Designing a nanobody against a YwqH-like family protein

The target is a YwqH-like family protein from Bacillaceae, or possibly one domain of it: MSYLNTLYARRNRVSNQLHQTRQQHATASDEVSRLSTAVSNLQSAVSDLRSSKSKIDKLTIQASSWKGEKESTFSNRYSSYQSAVNRYSNKADDAKECMEDDLRRAEERRQSLAANISNLQWSINSLDNQIRWERMSQQKG

The starting nanobody, numbered sequentially along its chain, is: QVQLVESGGGLVQVGGSLRLSCVVSGSNSGFGTMGWYRQAPGKRREMVADIDFLGDPVYAGSVKGRFTISRDNAKKTSYLQMNNVKPEDTGVYYCRLMAPPPYWGQGTQVTVSS

Here is the predicted structure of the unmutated complex.
Amino acid sequence: MSYLNTLYARRNRVSNQLHQTRQQHATASDEVSRLSTAVSNLQSAVSDLRSSKSKIDKLTIQASSWKGEKESTFSNRYSSYQSAVNRYSNKADDAKECMEDDLRRAEERRQSLAANISNLQWSINSLDNQIRWERMSQQKG
Amino acid sequence: QVQLVESGGGLVQVGGSLRLSCVVSGSNSGFGTMGWYRQAPGKRREMVADIDFLGDPVYAGSVKGRFTISRDNAKKTSYLQMNNVKPEDTGVYYCRLMAPPPYWGQGTQVTVSS
Repeated sequence: MSYLNTLYARRNRVSNQLHQTRQQHATASDEVSRLSTAVSNLQSAVSDLRSSKSKIDKLTIQASSWKGEKESTFSNRYSSYQSAVNRYSNKADDAKECMEDDLRRAEERRQSLAANISNLQWSINSLDNQIRWERMSQQKG
Repeated sequence: QVQLVESGGGLVQVGGSLRLSCVVSGSNSGFGTMGWYRQAPGKRREMVADIDFLGDPVYAGSVKGRFTISRDNAKKTSYLQMNNVKPEDTGVYYCRLMAPPPYWGQGTQVTVSS
């Protein structure tokens, strides 16, 4: 009886761990989904910014159309615009790299949890066989 | 194909220590309870210890307090640390993986000498 009681206790513990691990896997899967969406949204925002900048840059201002102080004022304002866009783009790229690192770690955790679920299911199958064999042995003896 | 490879057996003095290892190899096999069994000459094979996937050990009364079973799931390895060995610990030690079907290792001889 004591070994059979041990097998039942092991099965209950593995079953509880399987339930808990499935919940953790669902949470990790949600995190992967949210981070993947955030990276995609950030990539799209940066792409949109670069497209808009390209359109503005194609609006070429010829020097003969802008003389004196008005040309100098425009050049200073345009340079300030270019600096602001570059700073924003660089910050967005840095943020994207951080999110990609977080996404990689979240996916590794999700995959580890999936592997644990598979192993826990296998362990329950093994314990069920052990319980069956132990019950048969005790009934004969 | 699942294979169990035992190592660490040999000659040990009474009161000494010995560590047995069992590595499970094979693709995609599940990981159930791992156990150590032994068979002395002229006797039936008996359970020494086993350990479930979550690390819960069970020991035969004759080895409790002297032997320690452990496992490393990342390495698919079970260990049996044998301390304060006695002459009655002499025998062939077999690793077992409780899977459908159960698997046995080839055995490793442990001989305790005075």

All structures and binding outcomes here are computed predictions, and none comes from an assay.

1. What does G32N do in the binder's CDR1? The calculation disfavors it. G32 only grazes target W122, and with asparagine there the mutant has no reliable pose, so the cause cannot be traced to a contact. The starting design remains the incumbent, the best design so far.

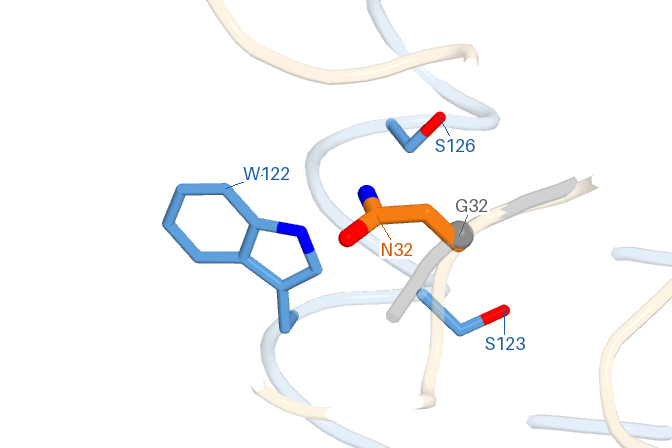
G32N laid onto the earlier design's pose, with the old side chain gray, the new one orange and target W122, S123 and S126 blue. The close-ups each come from a single predicted structure, whose polar contacts are dashed; some don't hold up in repeat predictions, and the text doesn't count them.

2. How does P100I fare in CDR3? It is predicted to be advantageous. Proline rests on target W122, whereas isoleucine lies against target N125 and N129. Binder A99 leaves W122, while binder F31 settles against it and target N119. Trading a rigid ring for a branched hydrophobic side chain may let the loop fit the helix better. This mutant becomes the incumbent.

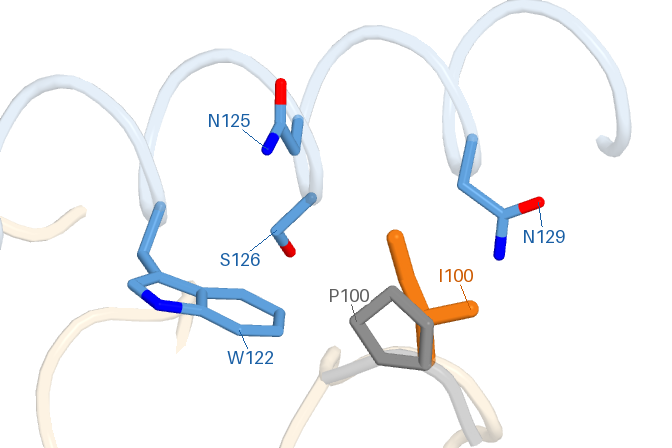
P100I beside target W122, N125, S126 and N129.

3. What follows from F53I+V58W in CDR2? The pair is predicted to stabilize the complex. I53 keeps phenylalanine's contacts with target N119, L120 and S123 and adds V14. V58 hardly reaches the target, but W58 spreads over its Y3 and T6. Binder M47 also meets Y3, and A99 replaces F31 against target W122. Better nonpolar coverage is a plausible cause, though neither swap can be credited alone. Both are carried forward.

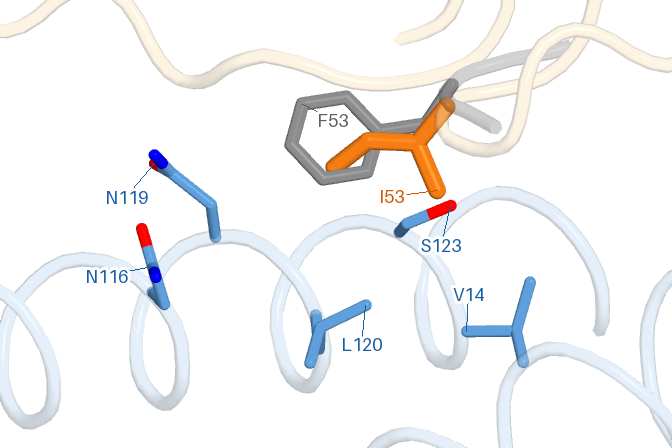
F53I among target V14, N116, N119, L120 and S123.

4. And D52N, in the same loop? This swap is predicted to be damaging. Asparagine still lies against target R10 but cannot form aspartate's salt bridge, and binder D56 loses its own bridge to R10. Because the two side chains are nearly the same shape, the negative charge probably matters here. The incumbent stays.

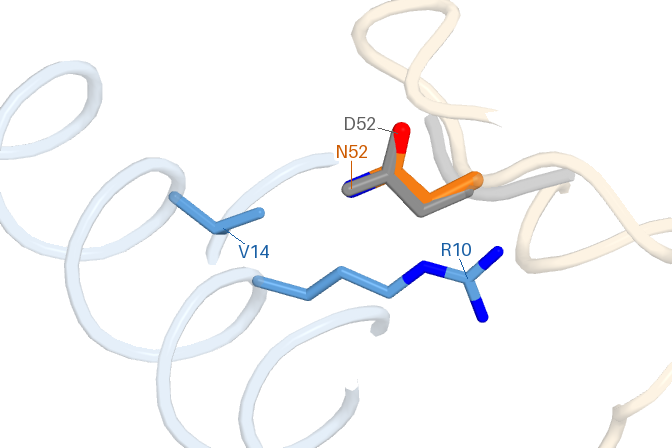
D52N near target R10 and V14.

5. What happens with F31L in CDR1 and P57Y in CDR2? F31L+P57Y is disfavored by the calculation. F31 brushes target N119, W122 and S123, while L31 sits more firmly on N119. Position 57 only skims target R10, whether it is proline or tyrosine. These contacts do not explain the decline, and neither swap is kept.

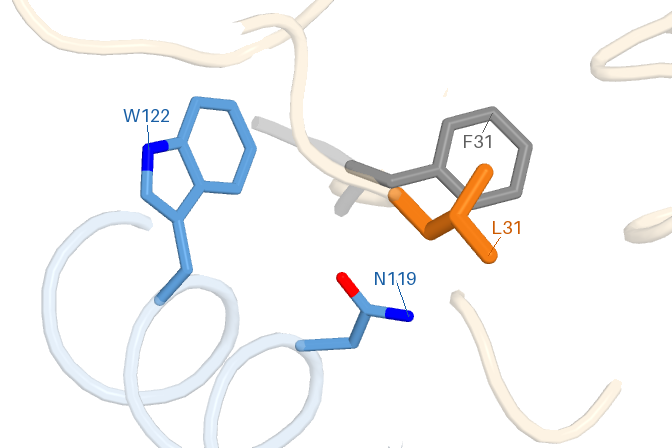
F31L with target N119 and W122.

6. How does D50V+I100F, spanning CDR2 and CDR3, compare? It is predicted to destabilize the complex severely. In the incumbent, D50 hydrogen-bonds to target Y3 and forms a salt bridge with target R10, while I100 lightly touches target W122. The mutant cannot be placed with confidence. Valine can supply neither of those side-chain bonds, which makes it a suspect, but the bulkier F100 may share the blame. The incumbent is unchanged.

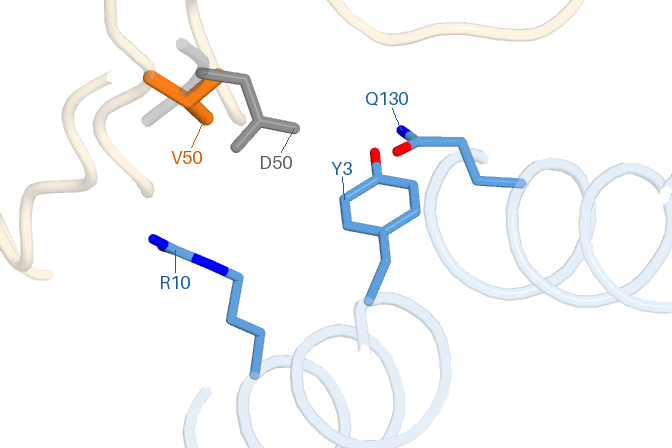
D50V with target Y3, R10 and Q130.

7. What is the effect of D56N in CDR2? It is predicted to be tolerated, with little change either way. The salt bridges to target R10 and R13 disappear, but N56 retains the backbone hydrogen bond to R10 and leans on R13. Charge therefore seems less important at 56 than at 52. With no gain, the incumbent keeps D56.

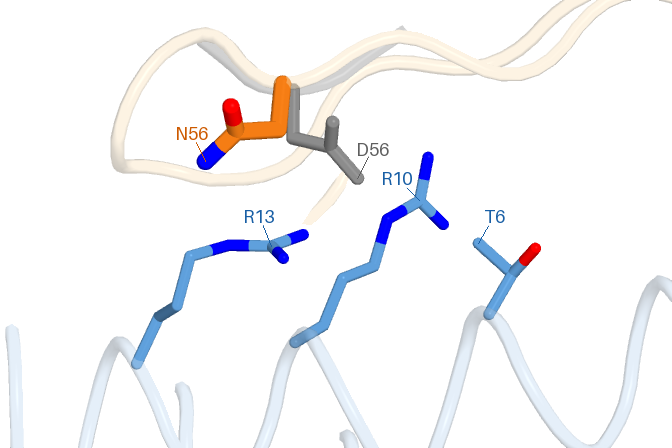
D56N near target T6, R10 and R13.

8. What does F31L do by itself? It too is predicted to be tolerated, about level with the incumbent. Leucine again exchanges phenylalanine's glancing contacts for a closer fit against target N119. This suggests that the decline in mutant 5 came from P57Y, alone or in combination, perhaps because proline helps shape CDR2. The swap is not adopted.

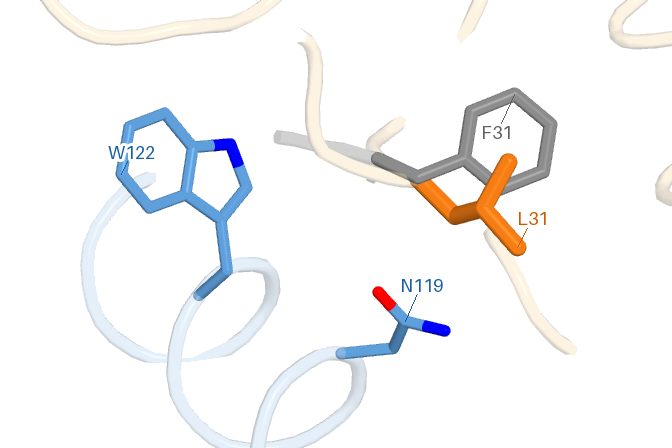
F31L next to target N119 and W122.

9. What about the neighboring swaps F31L+G32N? The calculation favors them. L31 rests against target N119 and adds a backbone hydrogen bond to it. Where glycine hardly touched, N32 nestles against target W122 and S123 and hydrogen-bonds to S123 and S126, its amide suiting the serine hydroxyls. In exchange, binder I53 leaves S123 and M98 loses its backbone bond to S126. F31L alone was neutral and G32N was disfavored in the starting design, so asparagine appears to need the smaller neighbor, the earlier swaps, or both. This mutant is the new incumbent.

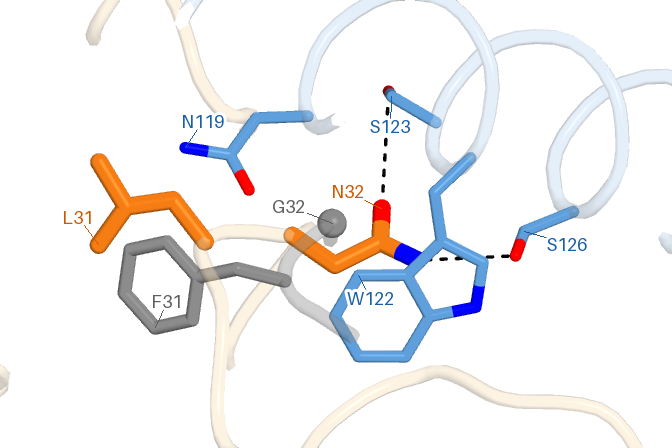
G32N and F31L with target N119, W122, S123 and S126.

10. How does I53L fare in CDR2? The isomer is predicted to destabilize the complex. Isoleucine contacts target N119 and L120, whereas leucine shifts to L120 and S123. Binder L31 loses its backbone bond to N119, and N32 loses its bond to S123 and its fit against target W122. CDR3 gains contacts with target N125 and S126, apparently too little to compensate. Side-chain shape at 53 seems to affect how CDR1 sits, and I53 stays.

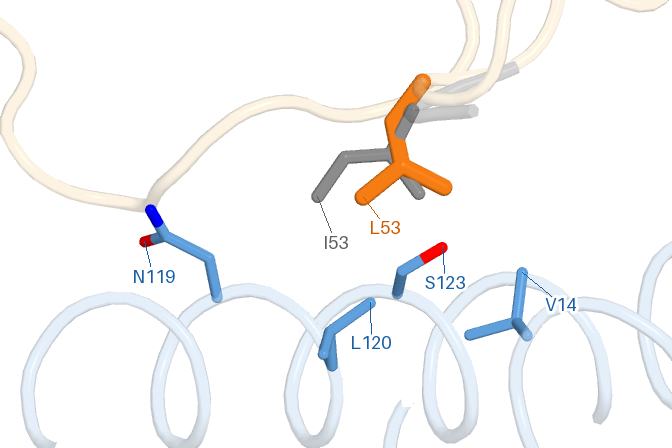
I53L among target V14, N119, L120 and S123.

11. What comes of D52T in CDR2 with R96W in CDR3? D52T+R96W is predicted to be very damaging. In the incumbent, D52 forms salt bridges with target R10 and R13, and R96 just grazes target Q130. No dependable pose emerges for the mutant. Losing the charge at 52 fits the lesson of D52N, although tryptophan's share cannot be separated. Both swaps are dropped.

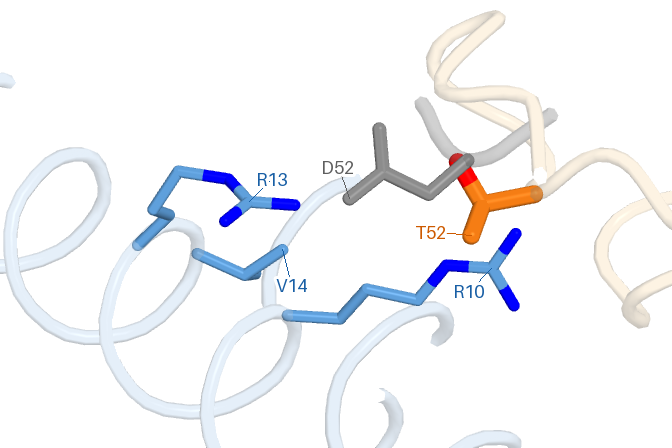
D52T near target R10, R13 and V14.

12. And I53V, back in CDR2? The calculation disfavors it. One carbon smaller, valine gives up isoleucine's fit against target N119 and L120 and only brushes V14, L120 and S123. The same CDR1 contacts vanish as with leucine, while CDR3 again gains some. Position 53 thus seems to need both isoleucine's length and its branching close to the backbone. The incumbent holds.

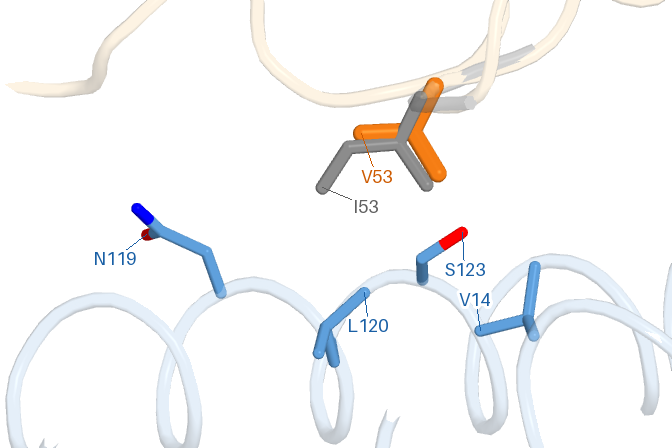
I53V among target V14, N119, L120 and S123.

13. What does I51Y+R96T do across CDR2 and CDR3? It is strongly disfavored by the calculation. Y51, like isoleucine, scarcely meets target R10, and T96 loses arginine's faint touch on target Q130. The binder shifts, bringing its framework R44 to target Q138 and G141, while L31 leaves target N119 and N32 loses its bond to target S123. Positions 51 and 96 may support the loops from within, but their effects are not separated. Neither swap is kept.

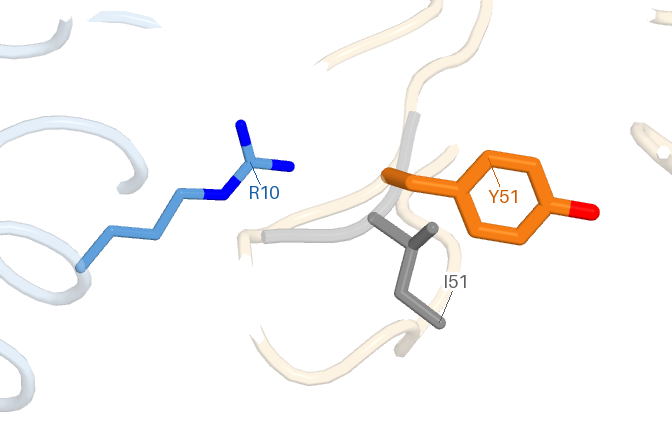
I51Y beside target R10.

14. How does D52Q+M98S, in the same two loops, turn out? A large destabilization of the complex is predicted. The swaps remove the aspartate that pairs with target R10 and R13 and the methionine that lies along target Q130, and the mutant's pose is uncertain. Every uncharged replacement tried at 52 has accompanied a decline, though the much shorter S98 may contribute here. The incumbent remains.

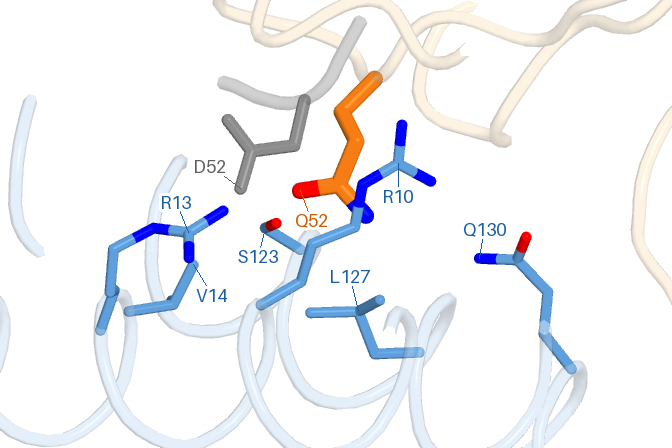
D52Q with target R10, R13, V14, S123, L127 and Q130.

15. What results from L31D in CDR1 and D56T in CDR2? L31D+D56T is predicted to be highly damaging. The incumbent's L31 holds target N119 and its D56 engages target R10, but the mutant finds no convincing pose. Since D56N was tolerated earlier, lost charge at 56 is unlikely to be the whole story. A new charge at 31 or threonine's branched shape could be responsible. Both swaps are discarded.

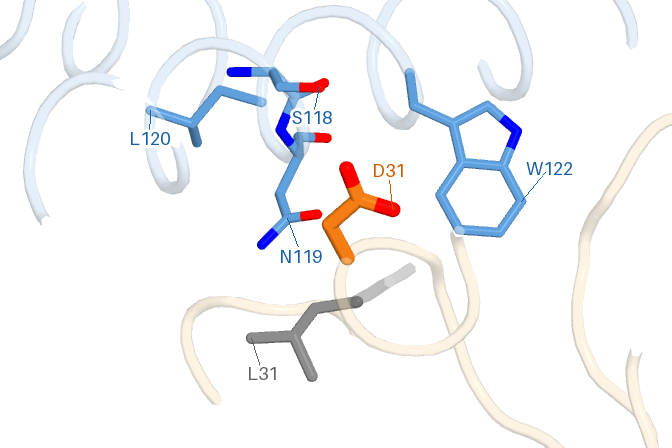
L31D laid onto the earlier design's pose, with target S118, N119, L120 and W122.

16. What about N32T in CDR1 with L54T in CDR2? The calculation weighs heavily against N32T+L54T. T32 loses asparagine's hydrogen bonds to target S123 and S126 and barely reaches W122. L54 spans target R13, V14 and Q17, but T54 keeps only R13. Binder D52 also loses its bridge to target R10, and L97 leaves W122, although M98 regains its bond to S126. Threonine looks too short at both sites, but the cost cannot be divided between them. The incumbent stands.

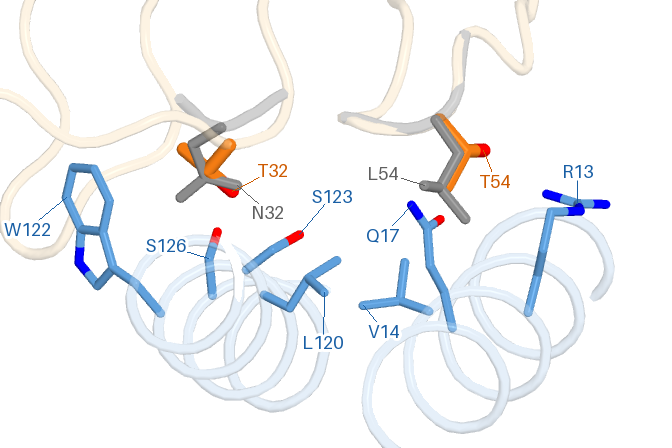
N32T and L54T with target R13, V14, Q17, L120, W122, S123 and S126.

The best design overall is mutant 9, carrying F31L+G32N+F53I+V58W+P100I. It has a confidently modelled interface and is predicted to bind far better than the start. Its sequence is: QVQLVESGGGLVQVGGSLRLSCVVSGSNSGLNTMGWYRQAPGKRREMVADIDILGDPWYAGSVKGRFTISRDNAKKTSYLQMNNVKPEDTGVYYCRLMAIPPYWGQGTQVTVSS

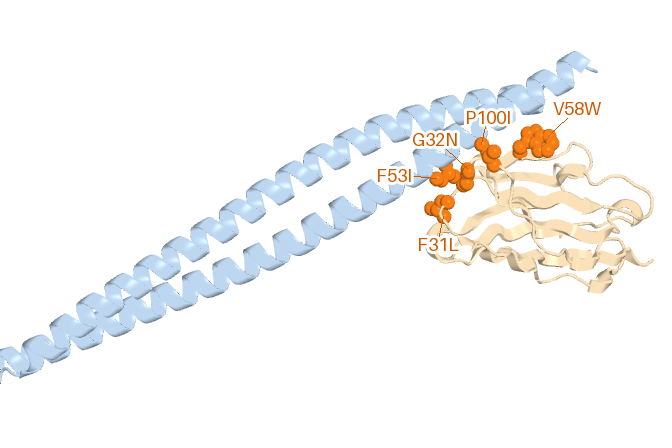
The final complex, with the target pale blue, the binder pale orange and side chains that differ from the start as orange spheres.

Against this target, the predictions favor acidic CDR2 residues facing the helical arginines R10 and R13. The evidence is clearest for binder D52. D50, which also bonds to target Y3, appears worth keeping, while 56 tolerates asparagine. Around them, the favored design places hydrophobic side chains: W58 and M47 on target Y3, L54 across R13, V14 and Q17, and isoleucine at 53, in preference to leucine or valine, against N119 and L120.

Along the target's stretch from N119 to Q130, the predictions favor binder L31 together with N32, whose amide reaches target S123 and S126. In CDR3 they favor isoleucine over proline at 100, with L97 and A99 covering target W122 and M98 on Q130. They argue against neutralizing 52 and, less certainly because the swaps came in pairs, against shortening 32 or 54, charging 31, or replacing I51, P57 and R96, which may matter despite scarcely touching the target.